# A nanobody against a Flavobacteriales sorting-domain protein

The target is the secretion system C-terminal sorting domain-containing protein from a Flavobacteriales bacterium.

Target sequence: MDSSEIDLRISPNPANDYINVEVDFKSQPSEIVLISERGYIYFKKDISSIRSSQEFTVDISTVPAGKYLVTVVNGKTYTTPQKLVVVR

Starting nanobody, numbered sequentially along the chain: QVQLQESGGGLVQAGGSLRLSCAASGTLSGPNIMGWYRQAPGKEREFVATIFSKGDTNYADSVKGRFTISRDNAKNTVYLQMNSLKPEDTAVYYCAVRDLRGGRSGDSYAYWGQGTQVTVSS

Predicted structure:
């Protein structure tokens, strides 16, 4: 079930104030989550209204420079985390 | 509510090994991150290693190659195998877990253990 879901694509990388996100999923999405490699969650955004493969923008202007993981959580599982580098 | 119970700390000579365990109980059944952190006297708590519920891992540079984090999802337990221990690894080691579903955004783990002392003598 879960292995057929979801590749997450983000750009640009490195990023500054925003990322464009596209998630290819077949089940109900819940949230996009930005996590430091140390496990801090810097934000979550409810994306329940975003349809599969729809591109949308996430404002990351308040996120400190550093290395992060981006994932989408959809109830029982999450996308393979994608590395993101934020530059300031 | 999730409760964390740590074990496996102790006194060990430099070059030795220890295996820490942390069992999580309560309602933790979805996507999550478990991790180990440590705090030496007079220093800030520092990141050691994290592991996602599907097995993705991250390590602090100071422990990479010497420490291995793993988890047993059937037991909701995370482990830290610490090899080639050095005196600078002496610290209280804390387990933490965070549920990735729902809730508020924030910059801290949702639940923390009480810590277990690791002392490495030369």
């Amino acid at each position: 079930m879960d292995s057929s879901e979801i590749d997450l694509r983000i750009s640009p990388n490195p990023a500054n104030d925003y990322i464009n996100v596209e998630v290819d999923f077949k089940s109900q999405p819940s949230e996009i989550v930005l996590i430091s490699e140390r496990g801090y969650i810097y934000f979550k955004k409810d994306i329940s209204s975003i349809r599969s493969s729809q591109e949308f923008t996430v404002d990351i202007s308040t996120v400190p420079a550093g290395k992060y993981l981006v994932t989408v959580v959809n109830g029982k599982t999450y996308t393979t985390p994608q590395k993101l580098v934020v530059v300031r | 509510q999730v409760q964390l119970q740590e074990s496996g700390g102790g006194l060990v000579q430099a070059g030795g090994s220890l295996r820490l365990s942390c069992a999580a109980s309560g309602t933790l059944s979805g996507p999550n991150i478990m991790g180990w952190y440590r705090q030496a006297p007079g220093k800030e708590r520092e990141f050691v290693a994290t592991i996602f519920s599907k097995g993705d891992t991250n390590y602090a540079d100071s422990v990479k190659g010497r420490f291995t984090i793993s988890r047993d999802n059937a037991k909701n337990t995370v482990y830290l195998q610490m090899n080639s221990l050095k005196p600078e690894d002496t610290a209280v080691y804390y387990c933490a877990v965070r549920d990735l579903r729902g809730g508020r955004s924030g910059d801290s783990y949702a639940y923390w253990g009480q810590g277990t002392q690791v002392t490495v003598s030369s």

All structures and binding outcomes here are predictions from modeled interfaces, not measurements.

## CDR2 and CDR3 against the target's strands

Trial 1 pairs T50F in the binder's CDR2 with L100I in CDR3, and is predicted to help binding. Both original residues only graze the target. F50 lies against the target's E37–G39 loop and reaches L69, while I100 packs on target V33 and V73 and makes a backbone hydrogen bond to K44. Better-fitting hydrophobic side chains probably explain the gain, though their shares cannot be separated. This design becomes the incumbent.

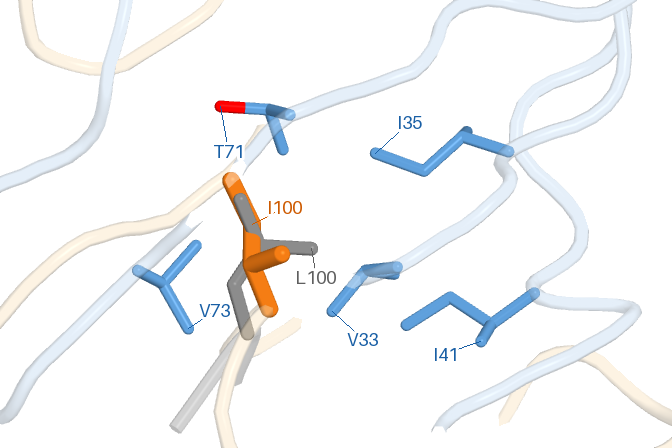
L100I near target V33, I35 and V73, with the old side chain gray, the new one orange and target residues blue. Throughout, dashed lines are the polar contacts of just the one model drawn; the text counts only contacts that most of the models share.

Trial 2 makes G106V in CDR3, and the modeled interface is plausibly as stable as before. The glycine's backbone hydrogen bond with the backbone of target I41 gives way to valine packing on that residue. The exchange appears about even, and G106 stays.

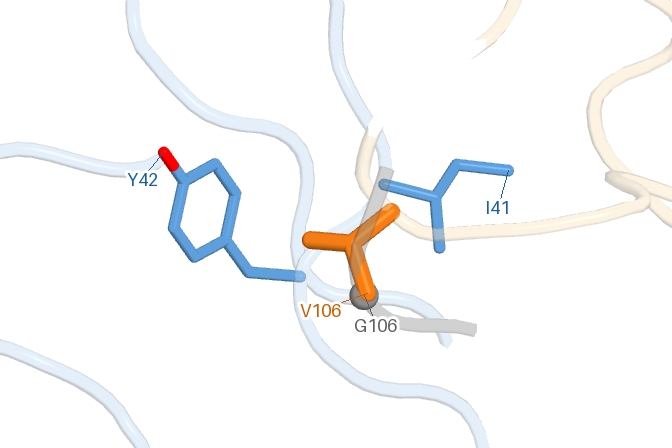
G106V beside target I41 and Y42.

In trial 3, the binder carrying F50V and D56Y, both in CDR2, shows a large loss of predicted affinity. Valine barely reaches the target's E37–G39 loop and loses L69. Y56 keeps the contact with target P81 and picks up L69, while binder G102 loses its backbone hydrogen bond to target K44. I suspect the missing phenyl ring, but either edit could contribute, and neither is kept.

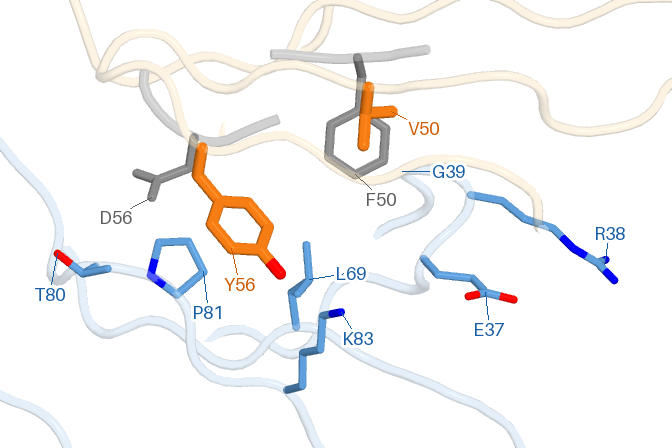
F50V and D56Y with target E37, R38, G39, L69 and P81.

Trial 4 tests F52V in CDR2, and the computed verdict is unfavorable. The phenylalanine spans target I35, L69, Y78 and P81, whereas valine retains only Y78. A short, branched side chain seems unable to cover this hydrophobic patch, so the incumbent stands.

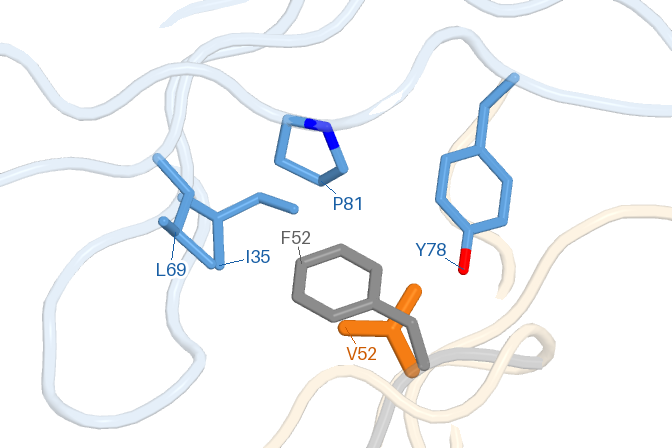
F52V among target I35, L69, Y78 and P81.

Trial 5 combines F52M with D99F in CDR3, and the pair is predicted to be beneficial. Methionine gives up target L69 but holds I35, Y78 and P81, suggesting that reach matters more here than aromaticity. F99, like the aspartate, only brushes target I41. Elsewhere, binder I100 gains packing on target Y78, and binder G102 a backbone hydrogen bond to target E31. Neither edit can be credited alone, and both enter the new incumbent.

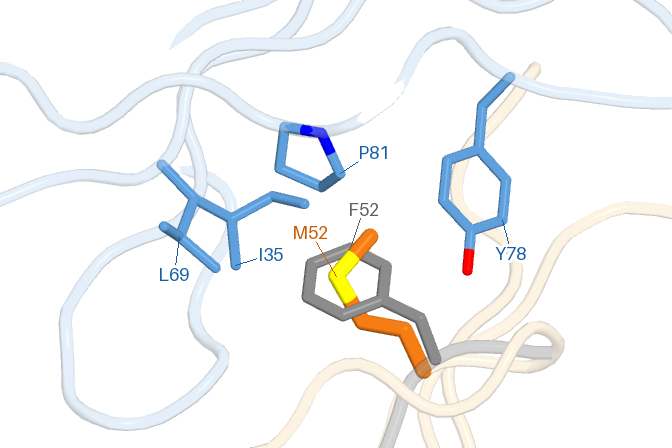
F52M among target I35, L69, Y78 and P81.

Trial 6, K54R in CDR2, is predicted to be neutral for binding. Lysine and arginine make the same contacts with target Y78: packing, a hydrogen bond from their own backbone and one to the tyrosine's backbone. Either long, basic side chain seems to serve, and K54 remains.

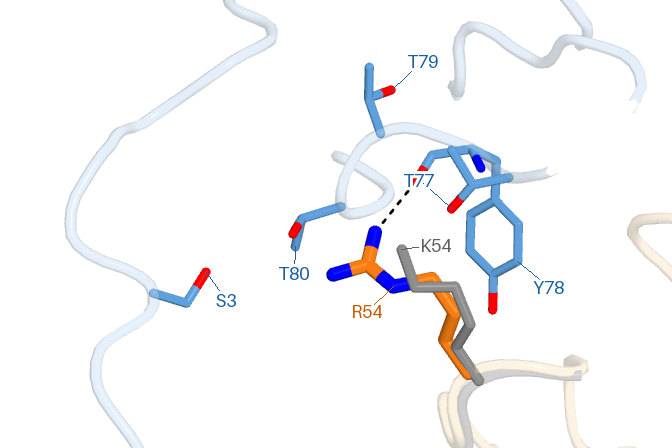
K54R beside target T77, Y78 and T79.

## CDR3 and the neighboring contacts

Trial 7 introduces R98Y and I100L in CDR3, leaving a modeled interface that is plausibly less stable. R98 packs on target I41, but tyrosine only skims G39 and I41. L100 trades target V33 for I35 and I41, keeps V73 and Y78, and adds a backbone hydrogen bond to K44. The leucine looks well accommodated, so the tyrosine may be the poorer fit, although the contacts do not settle it. Both edits are dropped.

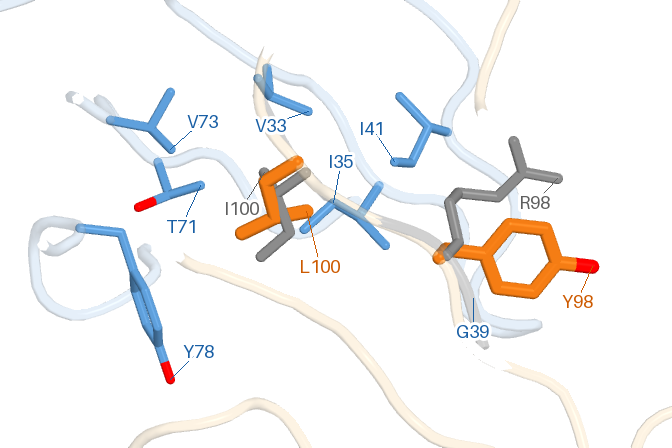
I100L and R98Y with target V33, I35, G39, I41, V73 and Y78.

In trial 8, F50D with CDR3's R101Y brings a large loss of predicted affinity. The variant has no reliable docked position, so its contacts cannot be read. In the incumbent, which stays, F50 covers target E37–G39 and L69, while R101 hydrogen-bonds to target S30 and packs on S30, V73 and N74. Aspartate would remove the ring and put a negative charge near target E37, a plausible cause that remains entangled with R101Y.

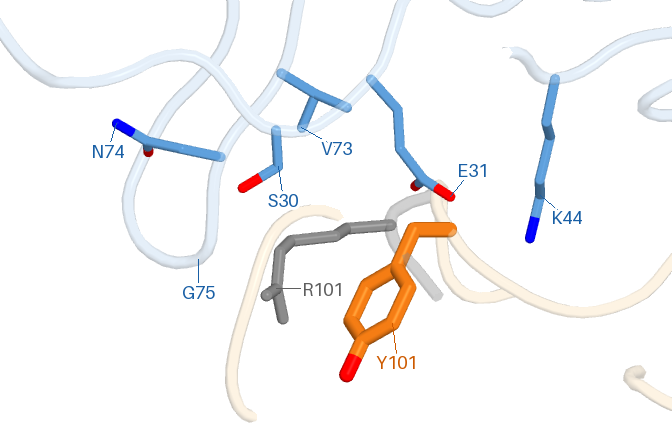
R101Y, laid onto the earlier design's pose, near target S30, E31, V73 and N74.

For trial 9, S53Q in CDR2 with R101L, the computed verdict is neutral. Where serine hardly meets target Y78, Q53 packs on it and makes a backbone hydrogen bond, though binder D56 loses its own bond to that tyrosine. L101 keeps target V73 and N74 and exchanges S30 for E31. Gains and losses may cancel, and arginine looks replaceable at 101. Neither edit is retained.

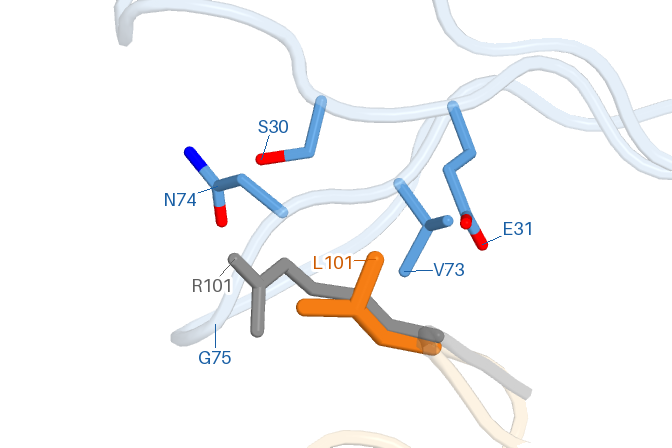
R101L with target S30, E31, V73, N74 and G75.

Trial 10 makes S105N in CDR3, which is expected to be neutral for binding. The serine scarcely contacts target K44, whereas asparagine hydrogen-bonds to its backbone and packs on target F43. These additions bring no evident gain, perhaps because the amide bonds about as well to water. S105 stays.

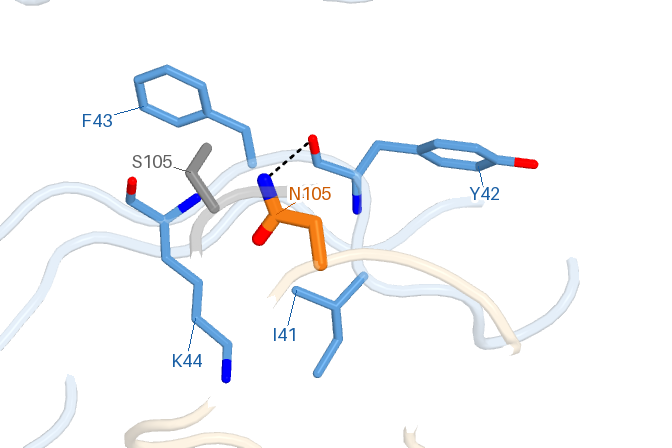
S105N near target F43 and K44, with the old binder laid onto the new pose.

Trial 11 pairs I100L with S108R, also in CDR3, and is predicted to leave binding about the same. Leucine again swaps target V33 for I35, keeps V73 and Y78, and makes the backbone bond to K44. Neither residue at 108 has a consistent target contact. Leucine thus seems tolerated in this background, which points toward R98Y as the liability in trial 7. The incumbent is unchanged.

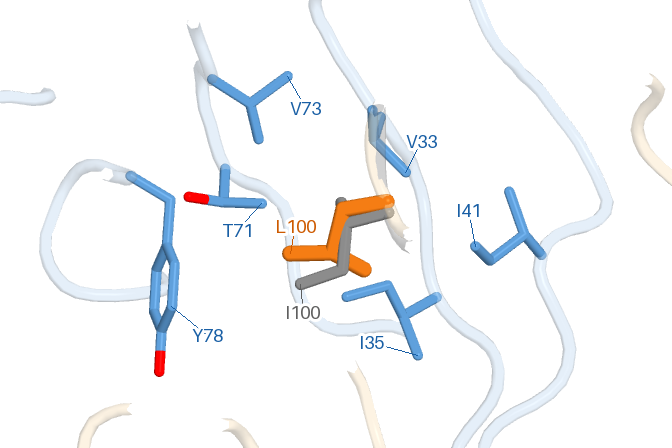
I100L among target V33, I35, V73 and Y78.

## CDR1 and CDR2 around target I35 and Y78

After trial 12, with I33R in CDR1 and F50S, the modeled interface is plausibly far less stable. No dependable binding geometry emerges. In the incumbent, I33 rests on target I35 and F50 covers the adjacent loop and L69. A charged arginine and a small, polar serine would strip hydrophobic cover from both spots, and either could be costly. Both are discarded.

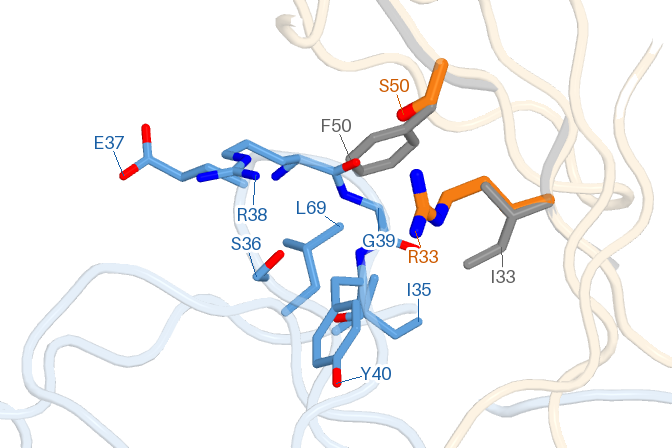
F50S and I33R, laid onto the earlier design's pose, near target I35, E37–G39 and L69.

In trial 13, the binder carrying F50D and S53I shows a steep drop in predicted affinity. Again its placement is too uncertain to assign contacts. S53 only grazes target Y78 in the incumbent, so losing F50's broad packing is the likelier cause. Every replacement of F50 so far has fared much worse, though always alongside a second edit. The incumbent holds.

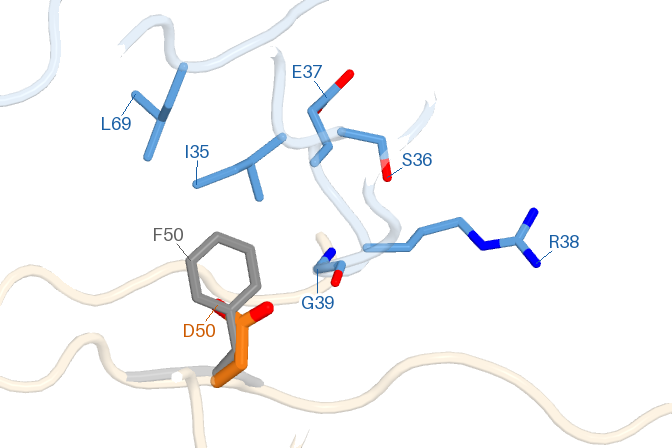
F50D, laid onto the earlier design's pose, near target E37, R38, G39 and L69.

Trial 14 makes D56S alone, and the computed verdict is unfavorable. Aspartate hydrogen-bonds to target Y78 and packs on P81. Serine loses the bond and hardly reaches the proline, while binder R101 also comes away from target S30. Since trial 9 lost the same bond without a net penalty, the lost packing may matter too. D56 is kept.

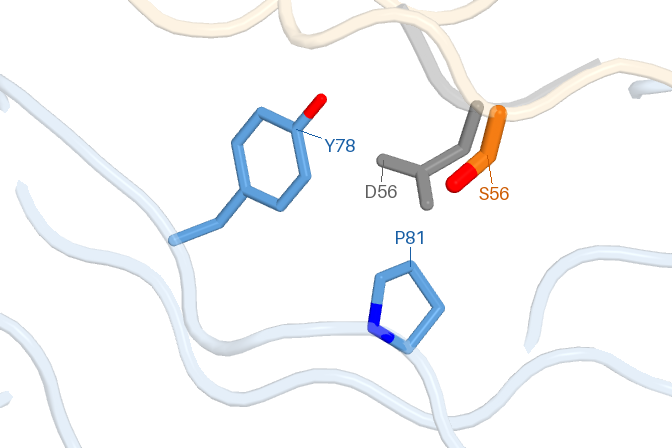
D56S beside target Y78 and P81.

Trial 15 combines G30D in CDR1 with I100T, and is predicted to be detrimental. G30 only brushes target G75, while D30 packs on target K76. T100 contacts target I41 but abandons V33, V73 and Y78, and binder R101 loses target S30 and N74. Threonine is probably too small and polar for this patch, though G30D may share the cost. Neither is carried forward.

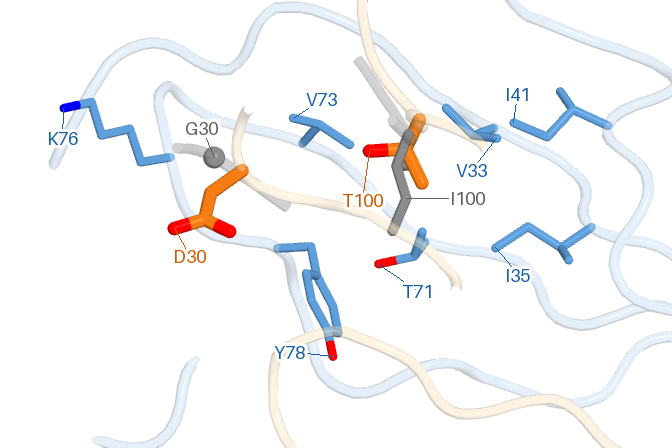
I100T and G30D with target V33, I41, V73, K76 and Y78.

## CDR3 along target E31 and G39–K44

Trial 16, G102Y with G103P in CDR3, is predicted to be neutral for binding. G102's backbone hydrogen bonds to target E31 and K44 disappear, leaving the tyrosine just brushing K44. G103 is marginal to the interface, and proline makes no lasting contact. Binder P31 also loses target V73, and binder I100 loses target Y78. The contacts do not explain why this costs so little. Both glycines stay.

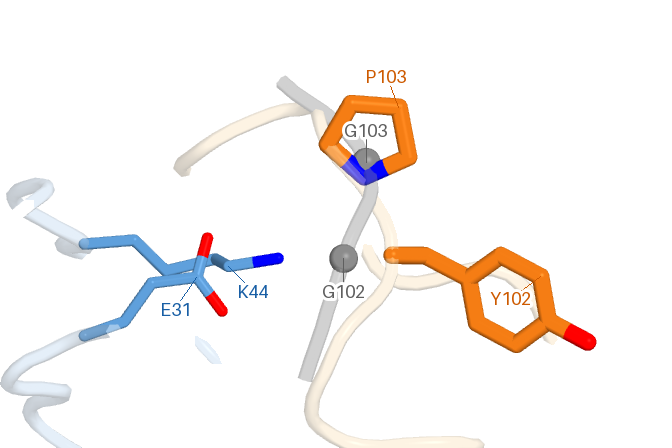
G102Y and G103P near target E31 and K44.

Trial 17 makes R98T, and the modeled interface is plausibly more stable. Threonine barely meets target I41, on which arginine packed, so the benefit looks indirect. Binder D107 now packs on target Y42, binder Y109 hydrogen-bonds to the backbone of target G39, and binder R101 gains packing on target E31. The hydrogen bonds from R101 to target S30 and from G102 to target K44 are lost. A smaller residue may let CDR3 settle more closely, as bulky tyrosine would not. The edit is kept.

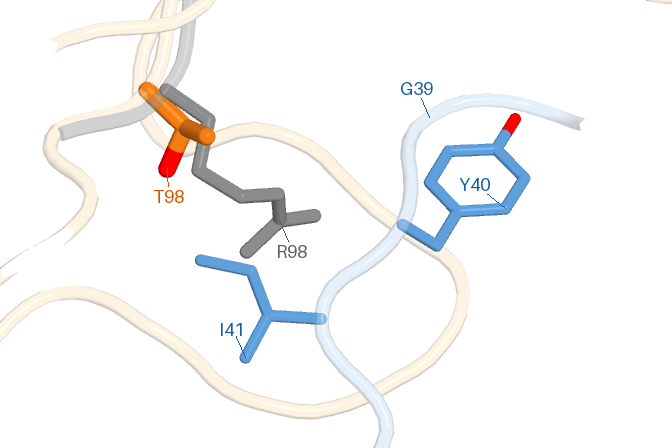
R98T beside target G39, Y40 and I41.

## What the target wants from a binder

The best design carries T50F, F52M, R98T, D99F and L100I. It has a confidently modeled interface and is predicted to bind far better than the starting nanobody.

Final sequence: QVQLQESGGGLVQAGGSLRLSCAASGTLSGPNIMGWYRQAPGKEREFVAFIMSKGDTNYADSVKGRFTISRDNAKNTVYLQMNSLKPEDTAVYYCAVTFIRGGRSGDSYAYWGQGTQVTVSS

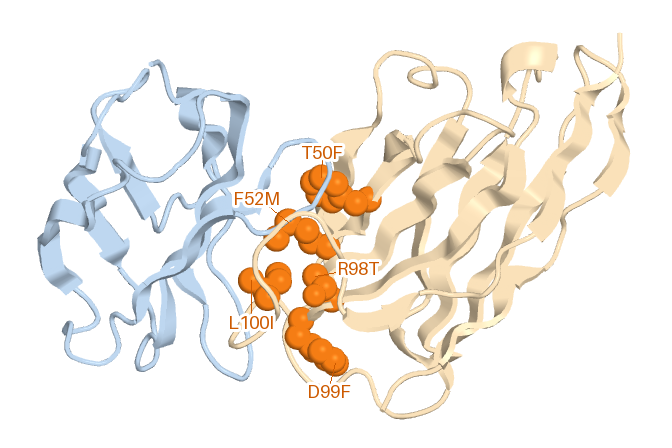
The final complex, with the target pale blue, the binder pale orange and side chains that differ from the start as orange spheres.

The predictions favor hydrophobic cover at three binder positions: phenylalanine at 50 over target E37–G39 and L69, a long nonpolar residue such as methionine at 52 across target I35, Y78 and P81, and isoleucine or leucine at 100 against target V73 and Y78. Around these, they favor aspartate over serine at 56, lysine or arginine at 54 against target Y78, and compact threonine at 98.

Binder P31 and I33 supply further packing, on the target's V73 and K76–Y78 and on I35 respectively, while framework Y37 and F47 hold target R38. Of these, only I33 was varied, and never alone. The edits at 102, 103, 105, 106 and 108 make little net difference to predicted binding.

The predictions argue against valine at 52 and serine at 56. With the caution due to paired edits, they also disfavor small or charged residues at 50, threonine at 100, tyrosine at 98 and arginine at 33.